# Tuning an antibody Fv against a tail protein

The target was a tail protein from the Rhizobium/Agrobacterium group.

Target sequence: MTETVTVALAKPVTNGETTITELTFREPTVGDLIIGDQMNGQLSKMTAILASISDTPLPAFKKIGAKDFSKIVTATAGLLGNEKKKDTTGG

Starting Fv, with the heavy chain (HC) and light chain (LC) each numbered sequentially: VH: QVQLVQSGAEVKKPGASVKVSCKASGYSYTDNGISWVRQAPGQGLEWMGWINLYSGSTSYNQKLQGRVTMTTDTSTSTAYMELRSLRSDDTAVYYCARGSFSAGLAIAYWGQGTLVTVSS VL: DIVMTQSPDSLAVSLGERATINCKSSQSLLDEDLNIPLITWYQQKPGQPPKLLIYWASYRASGVPDRFSGSGSGTDFTLTISSLQAEDVAVYYCQSELNDKYTFGQGTKLEIK

Predicted structure:
Amino acid sequence: MTETVTVALAKPVTNGETTITELTFREPTVGDLIIGDQMNGQLSKMTAILASISDTPLPAFKKIGAKDFSKIVTATAGLLGNEKKKDTTGG
Amino acid sequence: QVQLVQSGAEVKKPGASVKVSCKASGYSYTDNGISWVRQAPGQGLEWMGWINLYSGSTSYNQKLQGRVTMTTDTSTSTAYMELRSLRSDDTAVYYCARGSFSAGLAIAYWGQGTLVTVSS
Amino acid sequence: DIVMTQSPDSLAVSLGERATINCKSSQSLLDEDLNIPLITWYQQKPGQPPKLLIYWASYRASGVPDRFSGSGSGTDFTLTISSLQAEDVAVYYCQSELNDKYTFGQGTKLEIK
Repeated sequence: MTETVTVALAKPVTNGETTITELTFREPTVGDLIIGDQMNGQLSKMTAILASISDTPLPAFKKIGAKDFSKIVTATAGLLGNEKKKDTTGG
Repeated sequence: QVQLVQSGAEVKKPGASVKVSCKASGYSYTDNGISWVRQAPGQGLEWMGWINLYSGSTSYNQKLQGRVTMTTDTSTSTAYMELRSLRSDDTAVYYCARGSFSAGLAIAYWGQGTLVTVSS
Repeated sequence: DIVMTQSPDSLAVSLGERATINCKSSQSLLDEDLNIPLITWYQQKPGQPPKLLIYWASYRASGVPDRFSGSGSGTDFTLTISSLQAEDVAVYYCQSELNDKYTFGQGTKLEIK
């Protein structure tokens, strides 16, 4: 079962003629991670990966405000292998 | 549970090299790579460099350029830092560390540290 | 090359009082695309690795008490502890990211007065 995370944007962004009000993120592939490696800086790498796994063009993704971006980072942590799972912690 | 386990303490003579290992467990490599940071006794933190675990791309502190090499072995989830032409002022605790995606890729997870002593 | 300068080098603050630590970078740390300042604050106690406190100038890392806050823009940044606790005795470091390189400030030692 493929895990996804959907995040609503407080401030929608424009992608050409359409308005993006929410984004759906899928689990990354190695290809998605390699796209991030082509960027300078950690923030640019993070942004490129998130754009790729939401199937959103990078220029449109970069229009996302900092508050919405922070919400996306928090919500997607589990998909990117950084999720704090409860199943075996402490036990 | 994220863990970075480093190799043990080393005692070296000036002019020698040291290679410190850092085995990662309990996480995916999706959020970035491994940084190496050292701290001489009673001194502040000095970033040495960073390596991307998928591509092998590196970025080094310019002060150490030419003396440091960082590598990885993805089959064992282990990063290595080699510092050559050691001097007495290279005596320090050497940490490996990695970023956390949920913290904007800021360094959040640290190994236990490896003391490297360089003395005559 | 980027230089990170902290002030003061050390300070002593009474329990329950406000502690303020400043950090100045020689270049702007604002990411041009997202306008996010790429500065991070760490706490380090003796014999321990550093602990992440604040990232992107003002975002508190998970598990960090809300008495810790960060602010600033451009080249001037501040870490504030609103009500100092005994366990806050440590050395505090700011750290920048620019051009795929990190740079630490020299550290600020915080003591109880």

All structures and binding changes described here were computed, and none was confirmed by measurement.

## 1. LC Glu97→Ser

For the LC Glu97→Ser variant, the predicted strength of binding stayed about the same. The swap traded a negative charge in CDR-L3 for a small hydroxyl. Neither version could be placed reliably on the target, so contacts offered no explanation. The starting design remained the template, the best design so far.

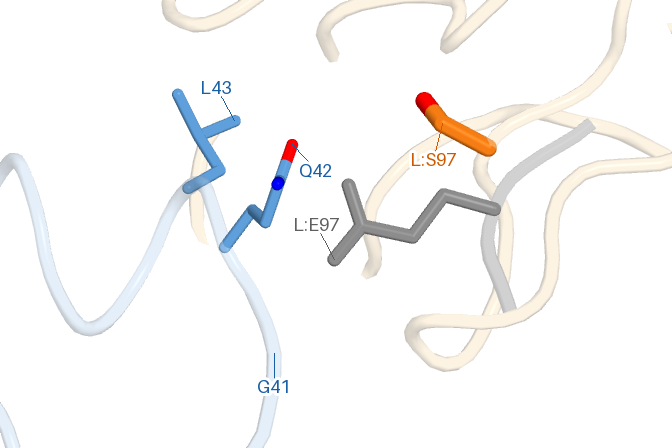
LC Glu97→Ser, with the old side chain in gray, the new one in orange, and target Gly41, Gln42 and Leu43 in blue. Dashes in these pictures mark polar contacts in a single prediction; the text follows the consensus of the predictions, so the two can differ.

## 2. HC Ser28→His/Asp31→Asn

Binding was evaluated for HC Ser28→His/Asp31→Asn, which was predicted to hurt it. CDR-H1 gained a ring and lost a negative charge. The binding geometry stayed uncertain, and neither swap could be blamed individually. Both were dropped.

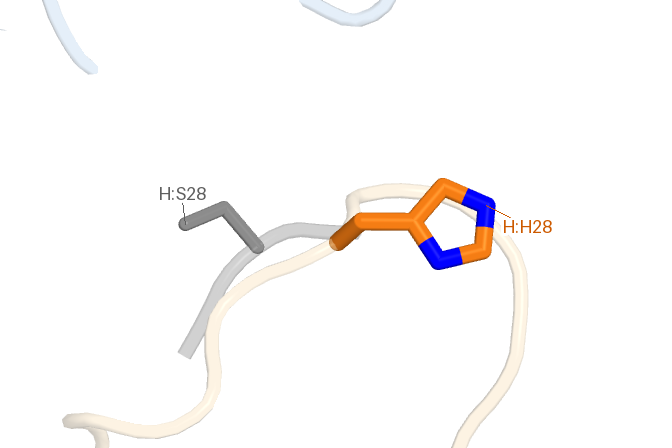
HC Ser28→His, with the old binder overlaid on the new pose and no target residue near enough to draw.

## 3. HC Phe101→Val

With HC Phe101→Val present, the binder's hold on the target was expected to loosen. Valine offered much less hydrophobic surface than the CDR-H3 ring it replaced. That may have mattered, but there was no dependable pose to check it against. The template kept phenylalanine.

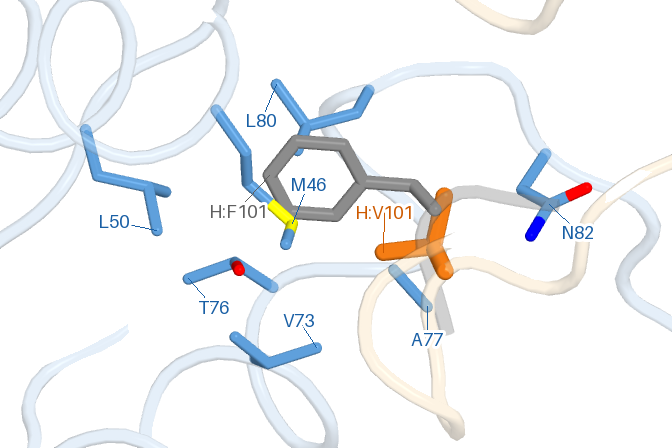
HC Phe101→Val among target residues including Met46, Val73, Ala77 and Leu80.

## 4. HC Trp50→Phe

HC Trp50→Phe was evaluated for its effect on binding, and the computed call was neutral. This CDR-H2 side chain stayed aromatic while losing some bulk and its hydrogen-bond donor. Its contacts were unresolved in both versions, and the template was unchanged.

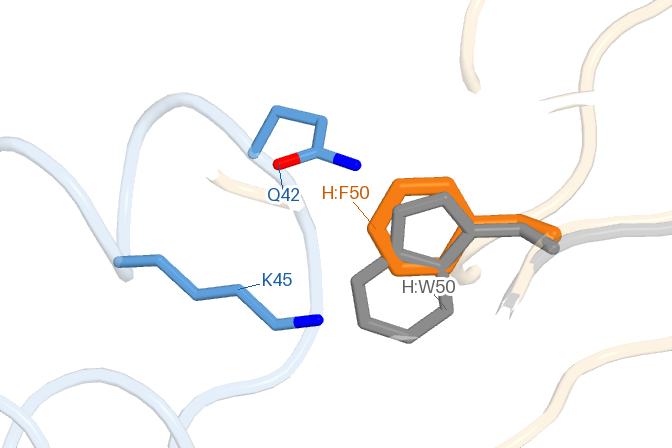
HC Trp50→Phe beside target Gln42 and Lys45.

## 5. LC Asp100→Glu

Following LC Asp100→Glu, predicted affinity stayed near the template's. The swap lengthened a CDR-L3 side chain by one carbon and preserved its charge. The Fv still had no well-defined position on the target, and aspartate stayed.

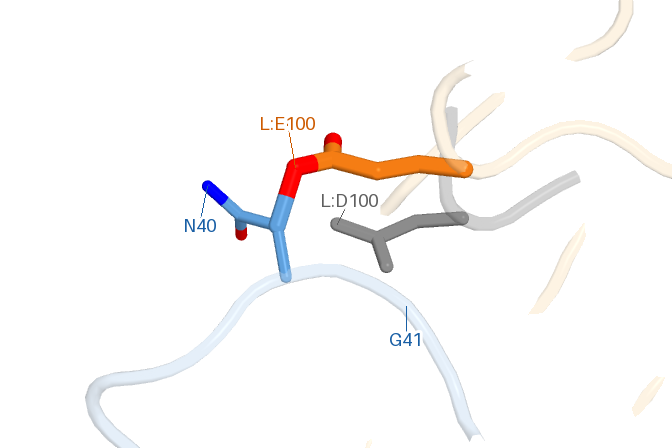
LC Asp100→Glu near target Asn40 and Gly41.

## 6. HC Thr30→Tyr

For the HC Thr30→Tyr variant, the modelled strength of binding was essentially unchanged. Unlike the template, this variant could be placed on the target, with its CDR-H1 tyrosine grazing target Leu33, Lys45, Ile49 and Leu80. The ring reached a mostly hydrophobic patch but did not pack closely, perhaps explaining the lack of gain. It was not kept.

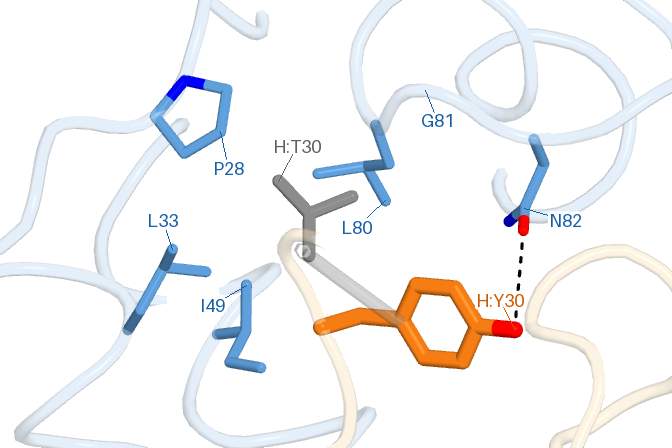
HC Thr30→Tyr with target residues including Pro28, Leu33, Ile49 and Leu80.

## 7. LC Tyr59→Val

Binding was evaluated for LC Tyr59→Val, which weakened it in the prediction. This CDR-L2 swap removed both an aromatic ring and a hydroxyl. Without a trustworthy pose, the loss could not be traced to a contact. Tyrosine stayed in the template.

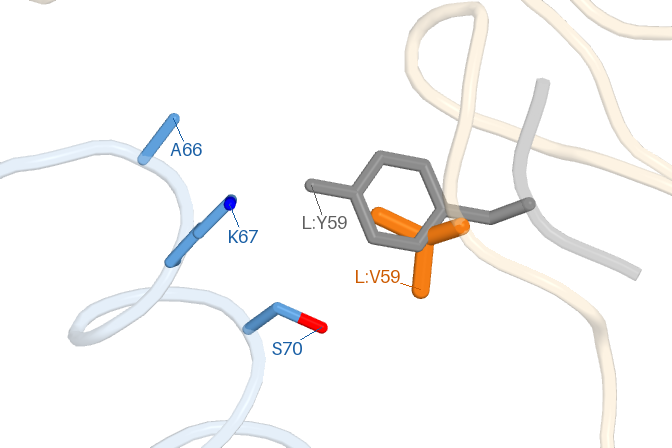
LC Tyr59→Val next to target Ala66, Lys67 and Ser70.

## 8. LC Leu38→Ile

With LC Leu38→Ile in place, the binder's grip was expected to stay much the same. The swap moved a branch point in a CDR-L1 side chain while preserving its size and hydrophobic character. No reliable contacts emerged, and it was left out.

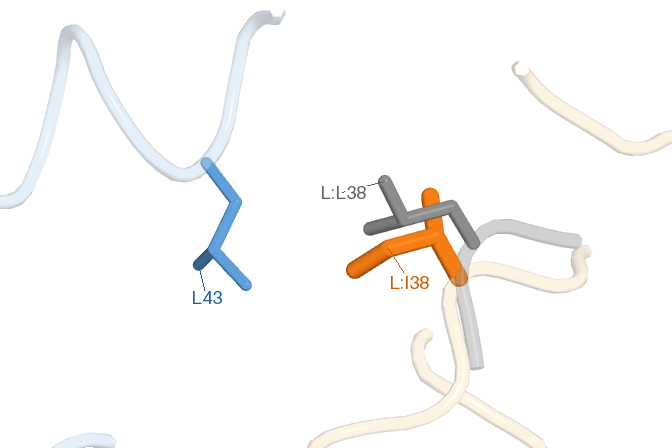
LC Leu38→Ile near target Leu43.

## 9. HC Thr30→Val

HC Thr30→Val was assessed for its effect on binding, and the prediction was favorable. Valine has nearly the shape of threonine, with a methyl replacing the hydroxyl. Where the template's placement had been uncertain, HC Val30 packed against target Ile49 and Leu80.

Since tyrosine had brought no gain here, a compact, fully nonpolar side chain seemed to suit this greasy patch better than a polar or bulky one. The variant became the template.

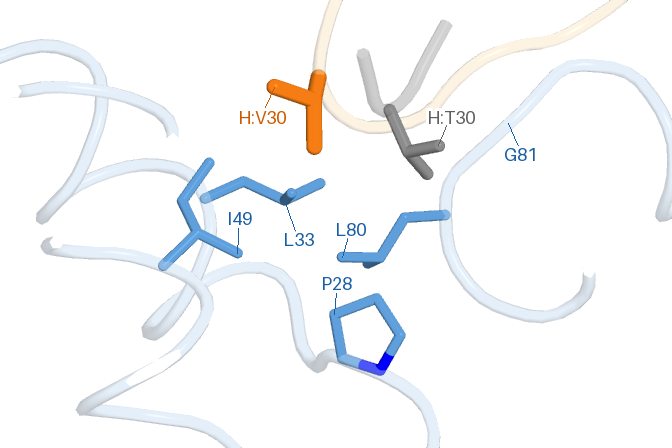
HC Thr30→Val with target Pro28, Leu33, Ile49, Leu80 and Gly81.

## 10. HC Ser28→Arg/Leu105→Phe

Following HC Ser28→Arg/Leu105→Phe, predicted affinity decreased relative to the new template. HC Ser28 had hydrogen-bonded to the backbone of target Leu80, while HC Leu105 had rested against target Gln42 and Met46. With both side chains enlarged, the pose became uncertain. Crowding at either site was a plausible cause, and neither swap was kept.

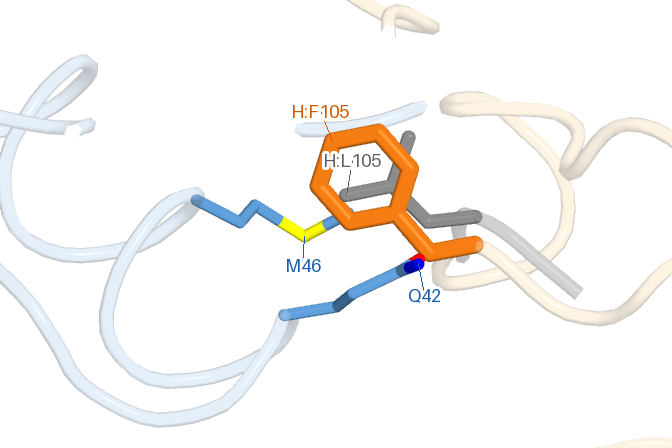
HC Leu105→Phe beside target Gln42 and Met46.

## 11. HC Gly104→Asp/LC Asp100→Ser

For the HC Gly104→Asp/LC Asp100→Ser variant, the predicted strength of binding shrank sharply. In the template, HC Gly104 brushed target Met46, and LC Asp100 lay against target Asn40 while hydrogen-bonding to the backbone of target Gly41.

The variant could no longer be placed reliably. Pushing a charge toward a methionine could have been costly, as could shortening the LC side chain that made the hydrogen bond. The effects could not be separated, and both swaps were discarded.

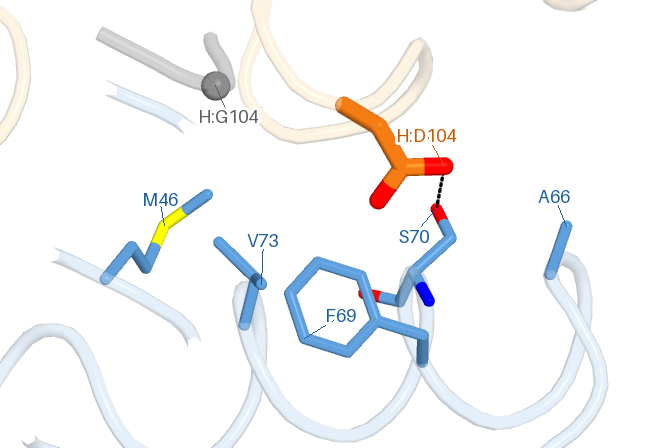
HC Gly104→Asp with target Met46, Ala66, Phe69, Ser70 and Val73.

## 12. HC Phe101→Ile

Binding was evaluated for HC Phe101→Ile, which was predicted to help. Phenylalanine had contacted target Met46, Val73, Thr76, Ala77, Leu80 and Gly81. In a shifted pose, isoleucine nestled against target Ala77, Leu80 and Glu83, and its backbone hydrogen-bonded to that glutamate.

Elsewhere, the backbones of HC Tyr27 and HC Ser102 gained hydrogen bonds to target Asn82 and Thr74, respectively, and HC Val30 traded target Ile49 for Met46. HC Ser28 lost its bond to target Leu80, and LC Asp31 its packing against target Leu43.

Isoleucine may have been small enough to allow this new seating while retaining bulk that valine lacked, although valine was tried on an earlier template. This variant became the template.

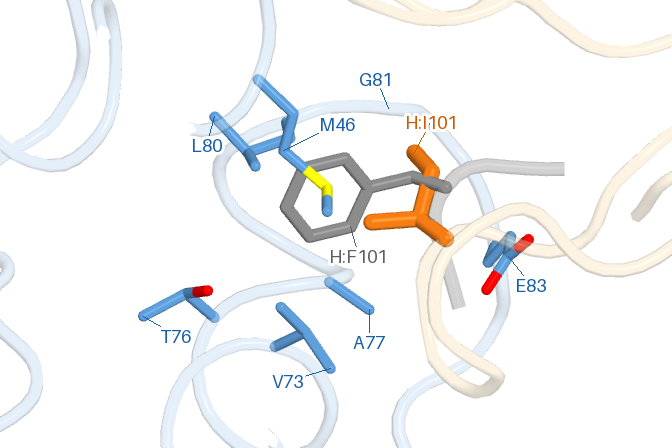
HC Phe101→Ile among target residues including Met46, Ala77, Leu80 and Glu83.

## 13. LC Trp56→Leu

With LC Trp56→Leu present, the binder's hold was expected to loosen greatly. The CDR-L2 tryptophan had covered target Phe69, Ser70 and Val73, and with leucine the complex lost its defined arrangement. Leucine probably could not span that helix face as a broad, flat indole could. Tryptophan stayed.

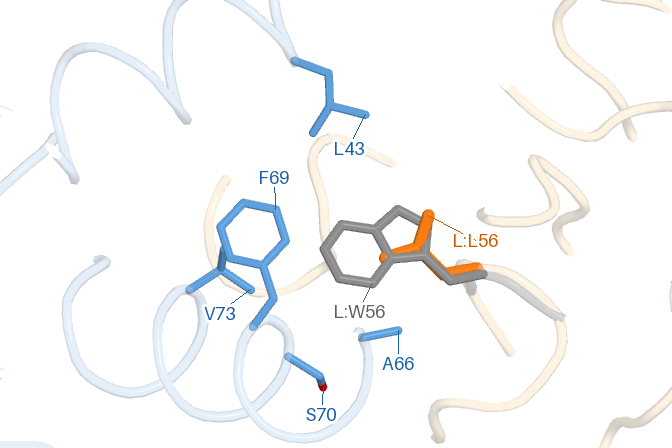
LC Trp56→Leu overlaid on the earlier design's pose, with target Leu43, Ala66, Phe69, Ser70 and Val73.

## 14. HC Gly33→Leu

HC Gly33→Leu was evaluated for its effect on binding, and the computed call was favorable. This CDR-H1 glycine had only skimmed target Gln42, whereas leucine packed against it, plausibly filling empty space. Even a polar residue like glutamine has carbons to lean on. HC Tyr109 also gained a hydrogen bond to target Glu83, so part of the benefit may have been indirect. The swap joined the template.

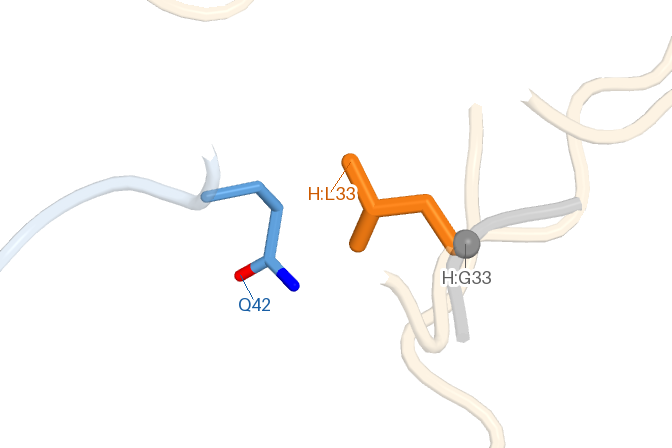
HC Gly33→Leu beside target Gln42.

## 15. HC Ser102→Ala

Following HC Ser102→Ala, computed affinity was roughly maintained. Removing this CDR-H3 hydroxyl cost a side-chain hydrogen bond to target Glu83, but the backbone bonds to target Thr74 and Glu83 survived. The main chain apparently did the useful work here. The template kept serine.

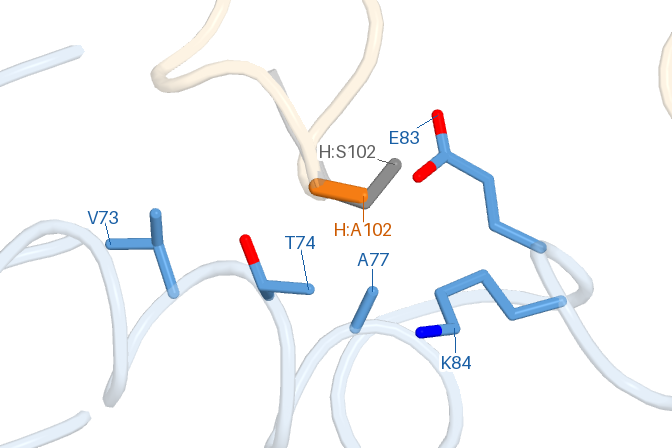
HC Ser102→Ala with target Val73, Thr74, Ala77, Glu83 and Lys84.

## 16. HC Ser102→Ala/LC Tyr59→Phe

For the HC Ser102→Ala/LC Tyr59→Phe variant, the predicted strength of binding grew. HC Ala102 again kept only the backbone bonds. LC Phe59 preserved tyrosine's packing against target Ala66, Lys67 and Ser70, but gave up a hydrogen bond to the backbone of target Lys67.

Because alanine alone had been neutral, the gain pointed to phenylalanine, at least in this pairing. Together with the earlier setback from valine, this suggested that the ring mattered more than the hydroxyl. The contacts did not explain the improvement, though a hydroxyl can cost more to pull from water than its bond repays. Both swaps entered the template.

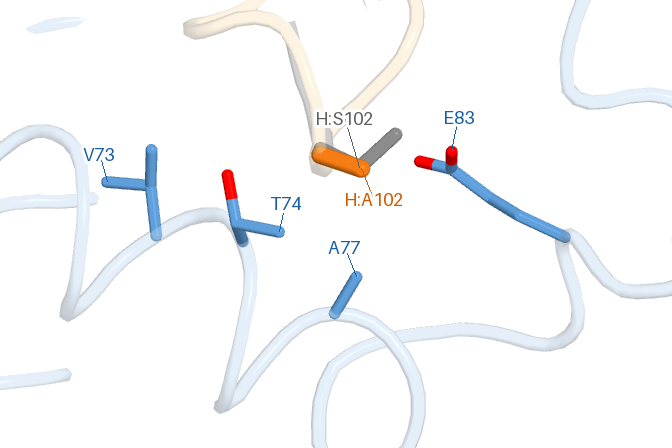
HC Ser102→Ala with target Val73, Thr74, Ala77 and Glu83.

## 17. HC Asp31→Ser

Binding was evaluated for HC Asp31→Ser, which was predicted to hurt it badly. Aspartate had made only glancing contact with target Gln42, while serine hydrogen-bonded to it. LC Tyr102 also gained a bond to that glutamine, and LC Leu34 gained packing against target Thr47, but the HC Val30 backbone lost its bond to target Gln42.

That lost bond or the missing charge may have mattered, though the contacts did not account for so large a drop. Aspartate was retained.

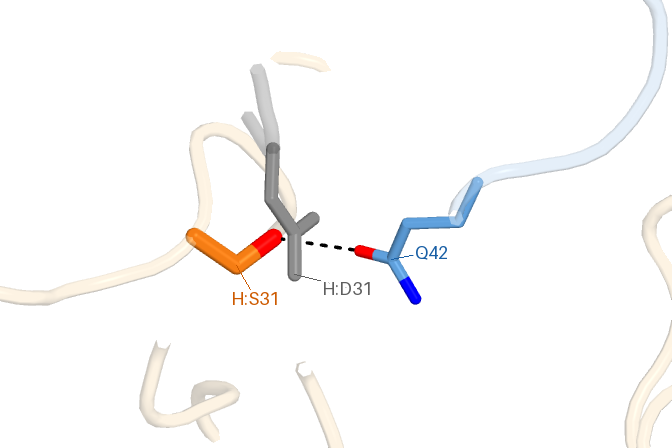
HC Asp31→Ser next to target Gln42.

## 18. HC Gly99→Leu

With HC Gly99→Leu in place, the binder's grip was expected to weaken. This CDR-H3 glycine had no consistent target contact, and leucine only brushed target Gln42 and Glu83. LC Leu34 picked up packing against target Thr47, but the HC Tyr27 backbone lost its bond to target Asn82. The added bulk may have disturbed the neighboring loops, and the swap was dropped.

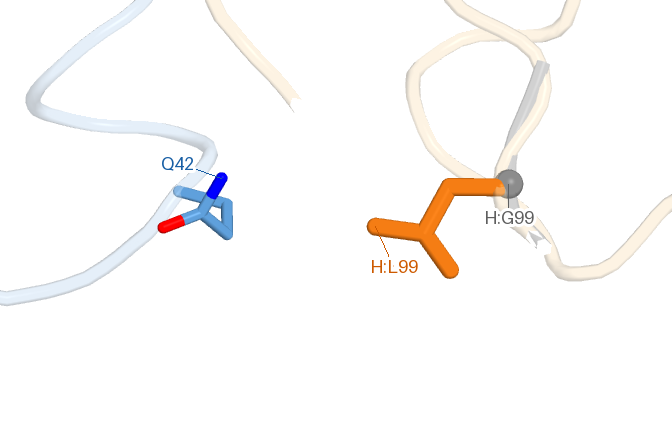
HC Gly99→Leu near target Gln42.

## The best design

Variant 16 was the best overall, with far better predicted binding than the start and a confidently modelled interface. It carried HC Thr30→Val/Gly33→Leu/Phe101→Ile/Ser102→Ala and LC Tyr59→Phe.

Final sequence: VH: QVQLVQSGAEVKKPGASVKVSCKASGYSYVDNLISWVRQAPGQGLEWMGWINLYSGSTSYNQKLQGRVTMTTDTSTSTAYMELRSLRSDDTAVYYCARGSIAAGLAIAYWGQGTLVTVSS VL: DIVMTQSPDSLAVSLGERATINCKSSQSLLDEDLNIPLITWYQQKPGQPPKLLIYWASFRASGVPDRFSGSGSGTDFTLTISSLQAEDVAVYYCQSELNDKYTFGQGTKLEIK

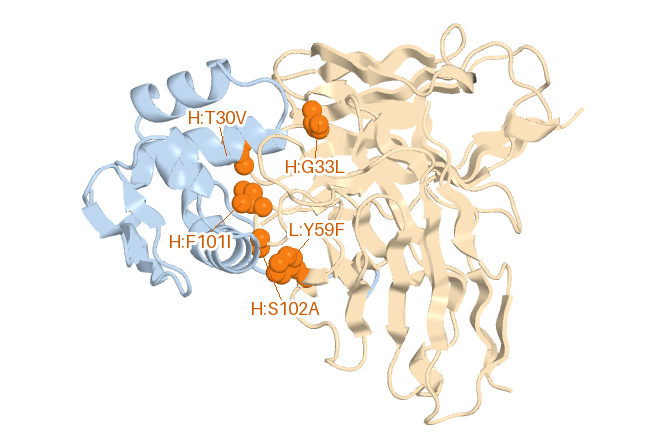
The whole final complex, with the target in pale blue, the binder in pale orange and the side chains that differ from the start as orange spheres.

## What this target wants from a binder

On the heavy chain, the predictions favored aliphatic side chains of well-matched size: HC Val30 against target Met46 and Leu80, HC Leu33 against target Gln42, and HC Ile101 against target Ala77 and Leu80. The original HC Tyr29 and Leu105 extended this packing.

Polar contacts clustered on the target's Leu80 to Glu83 stretch, which bonded to the backbones of HC Gln1, Tyr27, Tyr29, Ile101 and Ala102 and to the hydroxyls of HC Ser100 and Tyr109. Alanine was enough at HC position 102.

On the light chain, the predictions favored aromatic rings, LC Trp56 and Phe59, along the target helix from Ala66 to Val73. LC Tyr55 added a hydrogen bond to target Ser70, and LC Asp33 a salt bridge to target Lys62, though neither was varied.

The predictions argued against smaller aliphatic residues at LC positions 56 and 59, and against HC Val101, Ser31 and Leu99. Larger residues at HC positions 28, 104 and 105 were suspect too, but were tried only in paired swaps. Extra hydrogen bonds were no guarantee of better predicted binding, and close nonpolar fit that preserved the backbone bonds appeared to be the better guide.